Q: How does a nanobody grip a patch of strands and loops where greasy, polar and charged groups lie side by side?

A: It has to cover the greasy surface while finding partners for any polar groups it takes away from water. Here the patch belongs to an exo-alpha-sialidase. Every structure and binding effect discussed is computed, not measured.

Q: The target sequence is: MTIALVDGFFTEAGSSDQVSLKDRFNLSLHGNFTATVVLQRSFDRGVTWHAVEALTAPIQTTGDEPEAYVNYRLSCTSYTAGPVFYRLSQ

The starting nanobody, the first template, is: DVQLVESGGGSVQAGGSLRLSCAASGRTSSLYLMAWFRQAPGKEREFVVAIFVRSGTASYADSVKGRFTISVDNAKDTVYLQMNSLKPEDTAVYYCAAVTEENRYRNKFEYWGLGTQVTVSS

Structure prediction before any mutation:
Amino acid sequence: MTIALVDGFFTEAGSSDQVSLKDRFNLSLHGNFTATVVLQRSFDRGVTWHAVEALTAPIQTTGDEPEAYVNYRLSCTSYTAGPVFYRLSQ
Amino acid sequence: DVQLVESGGGSVQAGGSLRLSCAASGRTSSLYLMAWFRQAPGKEREFVVAIFVRSGTASYADSVKGRFTISVDNAKDTVYLQMNSLKPEDTAVYYCAAVTEENRYRNKFEYWGLGTQVTVSS
């Protein structure tokens, strides 16, 4: 069962929990950080992941996923300083 | 197990100062990251500041940078938040949060206090 809220932080490279999102959703990165965080999605329940957007600065925005059963996560692919605080939700 | 207890909240006029404390007890030698969050009525919880317990390195939200200062007293397992030049917008319940080194990989704060109210009147 996938929860429509994933929040947390990065203090090193790694990935968030995944969440199933459909239609409009919120994406929040905040904090004072130097890191690269990639919004990723999966069409096969988390087996393979595809980059949607790379984020290197705080952002408050929305996304839109028209297809059912798509999972999202955030992946911190490089980390220099943080923490990076994140939220994916609907 | 770690327990966090906030104190130092209260009412103050705009431009004033308050000092919040977060006392940690229990398994405190494993503390990795501590933070302050705040939540105003009808709003989402908002990040204020975090500090890496060992290094003392801190990261502040832009809205408080220059006005708030966080520090840690490892001898007392206590984190302090000095809040200067307070504005009505700083009115909120302030929560202390912590994560231990063994659970830092979970990317979530494990322990939360019950909060302390800060009210800034104009």

Numbering is sequential along each chain, with no antibody scheme. What does this binder touch?

A: It has no reliable predicted placement, so its contacts are unknown. Each change is made to the template, meaning the best binder so far.

Q: True or false: Y to Q at position 32, in CDR1, strengthens predicted binding.

A: False; modelled binding weakens, and the placement stays uncertain.

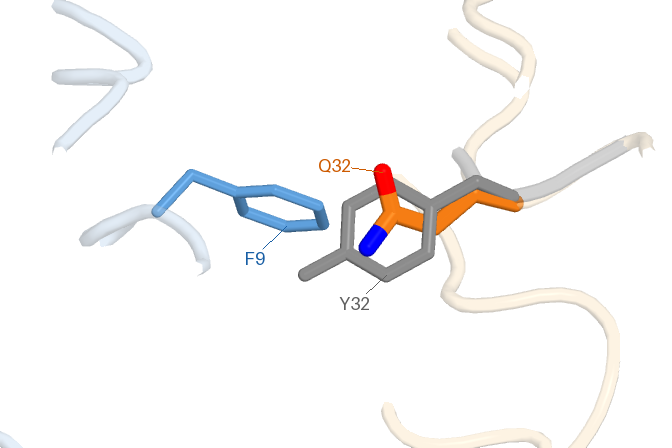
Y to Q at position 32 near target F9, with the old side chain gray, the new orange and the target blue. Throughout, dashed lines are the polar contacts of just the one model drawn; the text follows the consensus of the predictions, so the two can differ.

Q: Is N to I at position 107, in CDR3, an upgrade?

A: No, a predicted downgrade, with no dependable contacts to explain it.

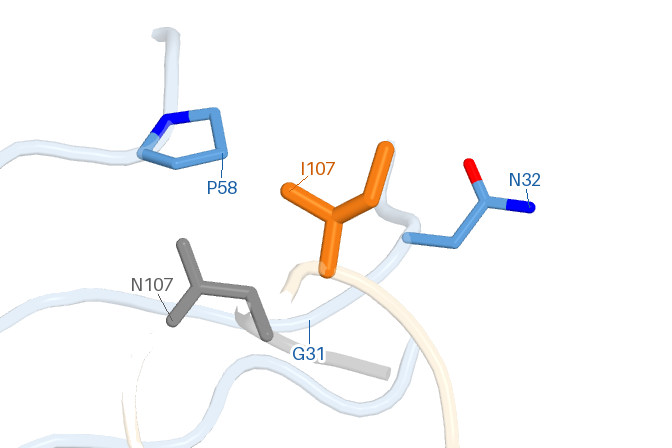
N to I at position 107, with target G31, N32 and P58.

Q: Is it correct that Y to T at position 32 outperforms the template?

A: Incorrect; it is predicted to underperform, and no clear interface emerges.

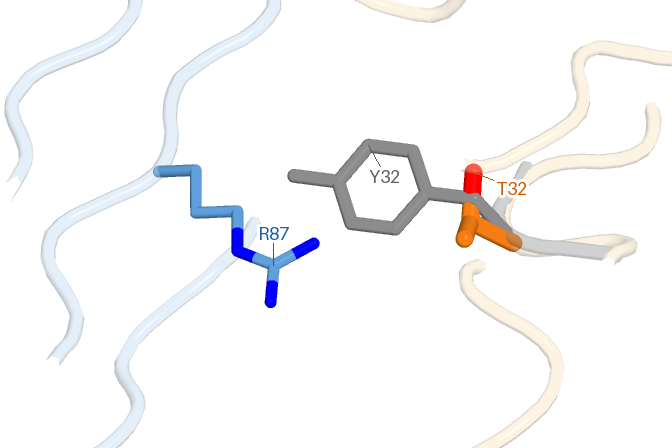
Y to T at position 32, with target R87.

Q: What does N to L at position 107 do to affinity?

A: It lowers predicted affinity, like isoleucine, and leaves the pose unsettled.

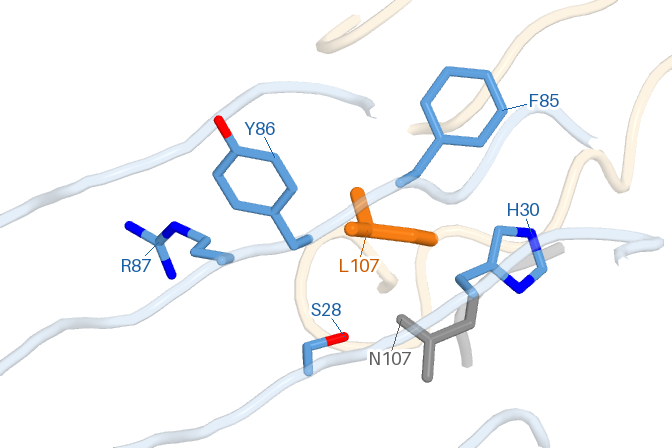
N to L at position 107, with target H30, F85 and Y86.

Q: Will V to L at position 99, in CDR3, let the binder engage more strongly?

A: No, less strongly in the model, where its placement remains doubtful.

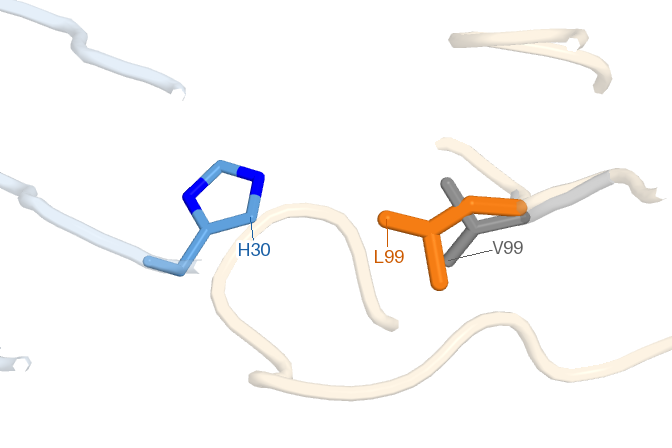
V to L at position 99, with target H30.

Q: Would you expect Y to P at position 32 to help?

A: No, it is expected to hinder. All three replacements suggest tyrosine is useful here, though none gives a trustworthy pose.

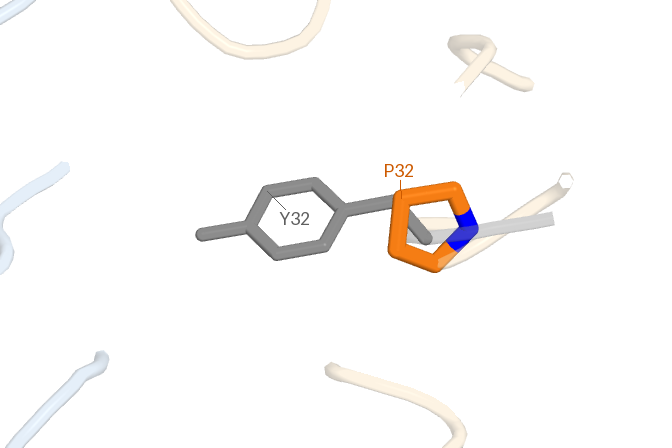
Y to P at position 32, with no target residue near enough to draw.

Q: True or false: S to K at position 59, in CDR2, strengthens binding.

A: False; computed binding weakens, and the geometry is too uncertain to say why.

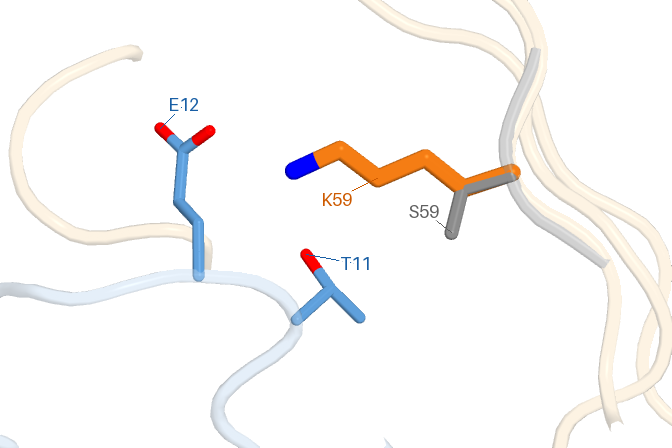
S to K at position 59, with target T11 and E12.

Q: Is L to N at position 33, in CDR1, an upgrade?

A: No, a predicted downgrade, again without a defined interface.

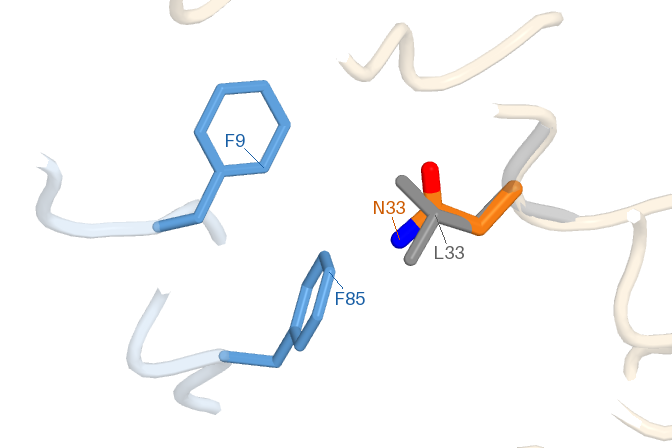
L to N at position 33, with target F9 and F85.

Q: Is it correct that Y to K at position 105, in CDR3, outperforms the template?

A: Correct; it is predicted to bind better and becomes the template. The binder now has a credible pose, with K105 lying against target E12. A flexible, positive side chain plausibly suits that acidic loop residue better than a bulky phenol.

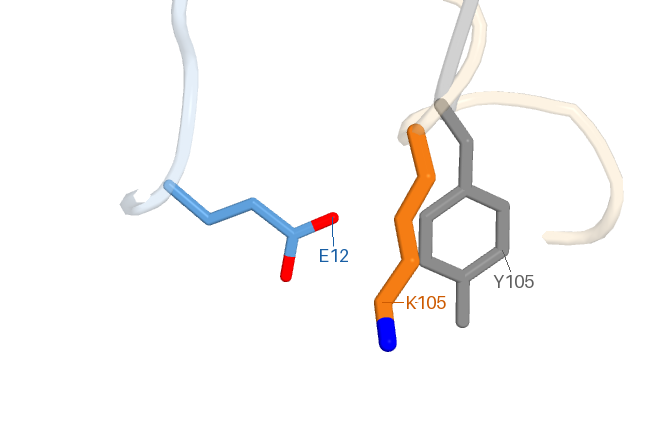
Y to K at position 105, with target E12.

Q: In this template, binder N107 rests against target F9. What does N to L at position 107 do to affinity now?

A: It lowers predicted affinity, and the pose becomes uncertain again. The position seems to prefer a polar group, despite its aromatic neighbor.

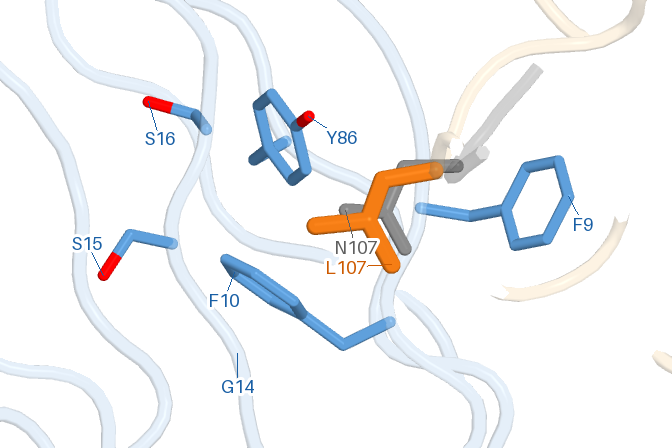
N to L at position 107, with target F9, F10, S15 and Y86.

Q: Binder K105 leans on target E12. Will K to H at position 105 give stronger engagement?

A: No, predicted binding is about as strong, so lysine stays. Histidine only grazes target E12, which suggests that neither close packing nor a full positive charge is essential here.

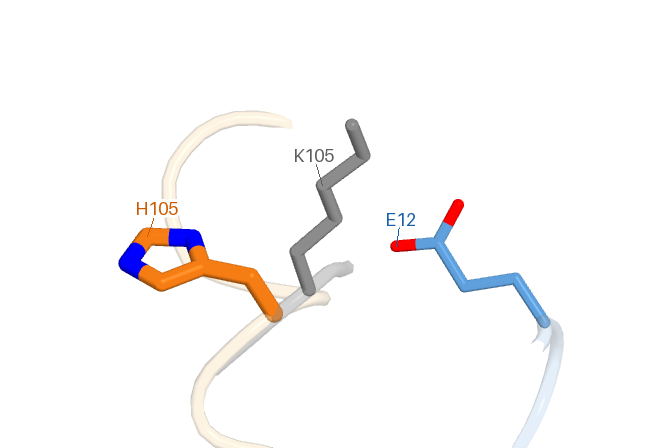
K to H at position 105, with target E12.

Q: Binder F109, in CDR3, sits against target F9 and F85. Would you expect F to Q at position 109 to help?

A: No, it is expected to hinder severely, and the binder loses its defined placement. A polar amide is probably a poor cover for two aromatic rings.

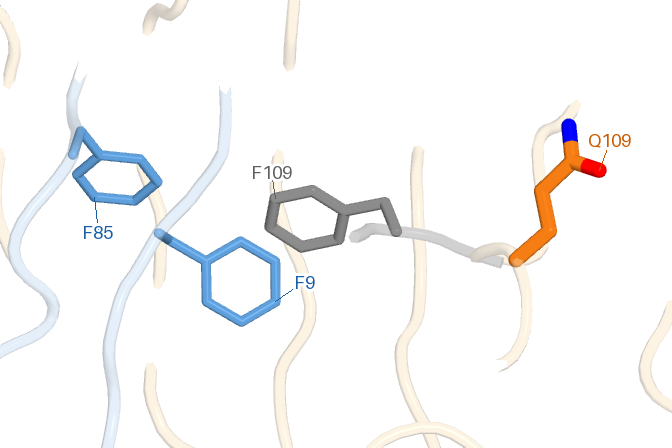
F to Q at position 109, overlaid on the template's pose, with target F9 and F85.

Q: True or false: N to Q at position 107, where asparagine touches target F9, strengthens binding.

A: True, predicted binding improves, and this variant becomes the template. Binder Q107 nestles against target F9, F10 and Y86. It hydrogen-bonds to the target's Y86 and S15 backbone, and its own backbone pairs with that of target F9. One extra methylene likely lets the amide reach partners that asparagine cannot, through bonds that leucine and isoleucine side chains cannot form.

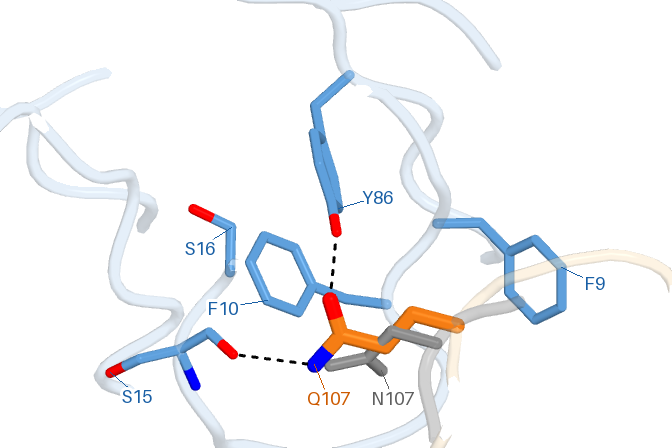
N to Q at position 107, with target F9, F10, S15 and Y86.

Q: Binder K108, in CDR3, forms a salt bridge with target D7. Is K to F at position 108 an upgrade?

A: No, a large predicted downgrade. The ring only brushes target F9, and binder Q107 stops packing against target Y86. Binder K105 gains a salt bridge to target E12, but that apparently cannot offset losing the one to D7.

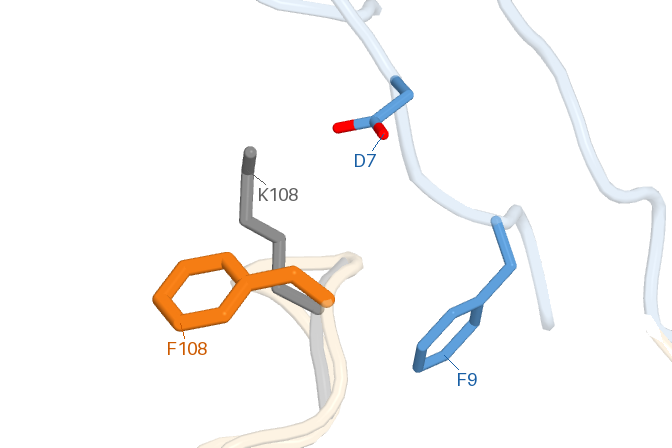
K to F at position 108, with target D7 and F9.

Q: Binder F52, in CDR2, covers target T11, G82 and P83. Is it correct that F to V at position 52 outperforms the template?

A: Incorrect; predicted performance is on par, and phenylalanine stays. Valine keeps only target P83. Binder L33 and A50 gain contact with target F85, and binder S59 with target G31. Meanwhile binder Y32 loses its hydrogen bond to target T11, and binder R104 its salt bridge to target E12. The gains and losses may cancel.

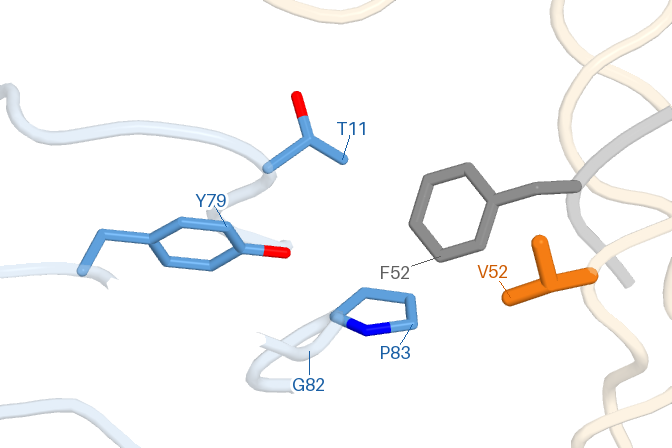
F to V at position 52, with target T11, Y79, G82 and P83.

Q: What does F to L at position 109, where the ring meets target F9 and F85, do to affinity?

A: It lowers predicted affinity, although leucine reaches both rings. Binder F37, F47 and V99 gain contact with target F85, G31 and F9, respectively. However, binder L33 and Q107 lose their packing against target F9, and binder E44 loses a salt bridge to target R87. Greasiness alone seems insufficient, so the ring's size and flatness probably matter.

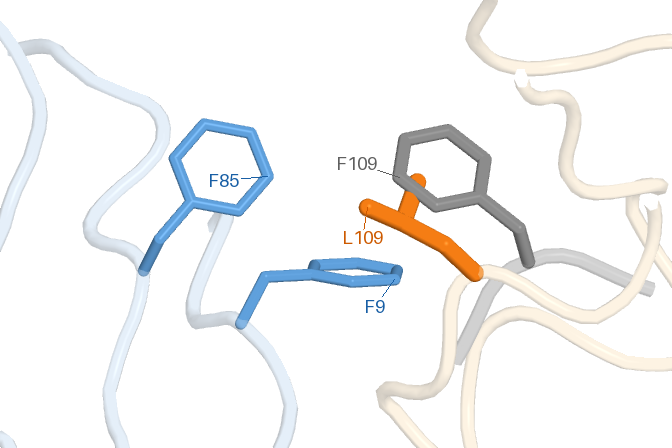
F to L at position 109, with target F9 and F85.

Q: Binder R104, in CDR3, makes a salt bridge with target E12. Will R to Y at position 104 let the binder engage more strongly?

A: Yes, far more strongly in the prediction, making this the template. Tyrosine both hydrogen-bonds to target E12 and lies against it. Binder K105 switches from packing to a salt bridge with that glutamate, and binder F37 gains contact with target F85. The likely benefit is that the glutamate keeps a charged partner while acquiring a snug hydrogen-bonding one.

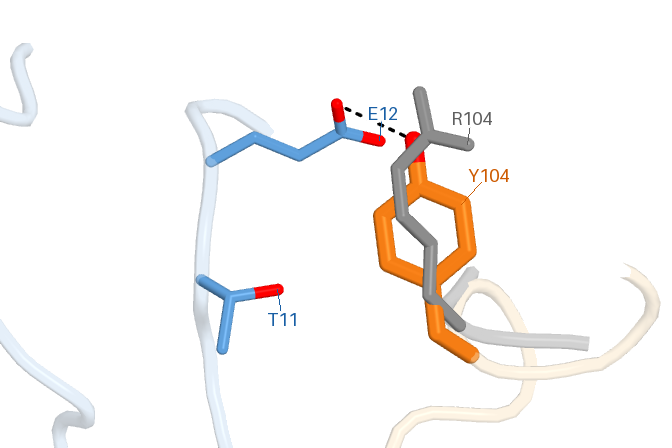
R to Y at position 104, with target T11 and E12.

Q: Binder F52 still spans target T11, G82 and P83. Would you expect F to L at position 52 to help?

A: No, it is expected to hinder greatly, leaving no reliable pose. The smaller valine is tolerated, albeit in an earlier template, so size alone is no answer. The contacts do not explain the difference.

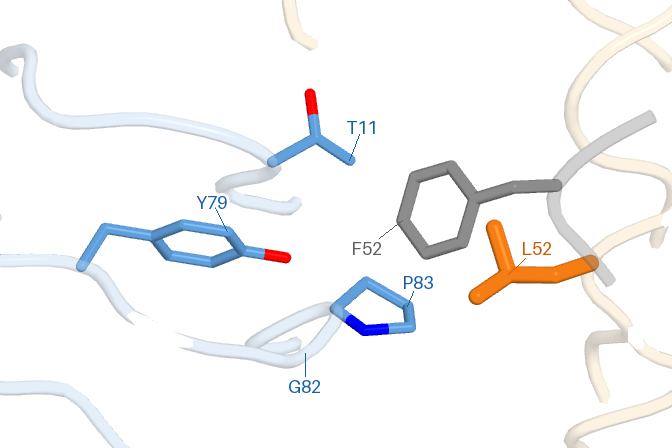
F to L at position 52, with target T11, Y79, G82 and P83.

Q: Binder S59 hydrogen-bonds to the backbone of target N32. True or false: S to G at position 59 strengthens binding.

A: False; modelled binding gets much weaker and the placement becomes doubtful. Glycine removes the hydroxyl and loosens the backbone, and either could be responsible.

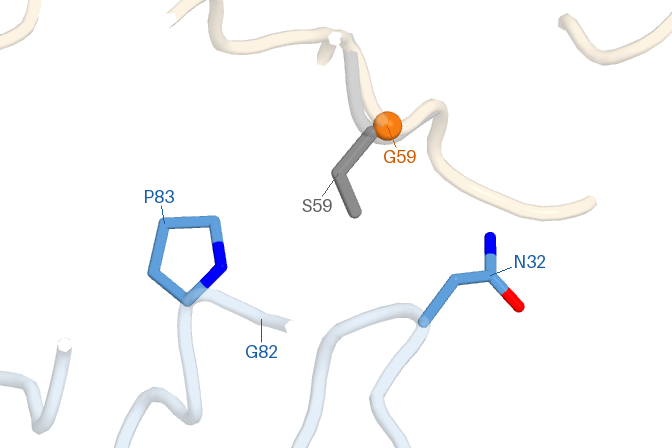
S to G at position 59, overlaid on the template's pose, with target N32, G82 and P83.

Q: Which design comes out best?

A: The one carrying Y to K at position 105, N to Q at position 107 and R to Y at position 104. It has a confidently modelled interface and far better predicted binding than the start.

Its sequence is: DVQLVESGGGSVQAGGSLRLSCAASGRTSSLYLMAWFRQAPGKEREFVVAIFVRSGTASYADSVKGRFTISVDNAKDTVYLQMNSLKPEDTAVYYCAAVTEENYKRQKFEYWGLGTQVTVSS

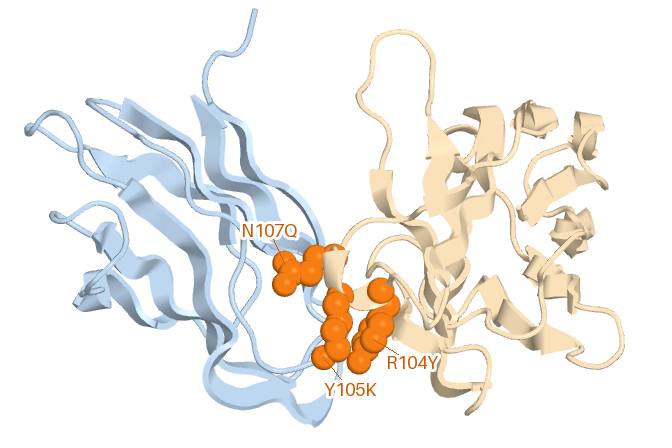
The whole final complex, with the target pale blue, the binder pale orange and the changed side chains as orange spheres.

Q: What does this target want from a binder?

A: The predictions favor a covered aromatic patch with well-matched polar contacts around it. In CDR3, that means an aromatic F109 against target F9 and F85, a long amide at Q107 reaching target S15 and Y86, and a positive K108 for target D7. Binder Y104 and K105 share target E12, though histidine at 105 does about as well in an earlier template.

Elsewhere, they favor keeping binder Y32 on target T11, L33 on target F9 and P83, and a small hydroxyl at S59 for the backbone of target N32. Binder F52 covers target G82 and P83, while framework F37 and F47 help cover target F85.

They disfavor greasy replacements at binder positions 107 and 108, losing the ring at 32 or 109, asparagine at 33, leucine at 52 or 99, and glycine or lysine at 59.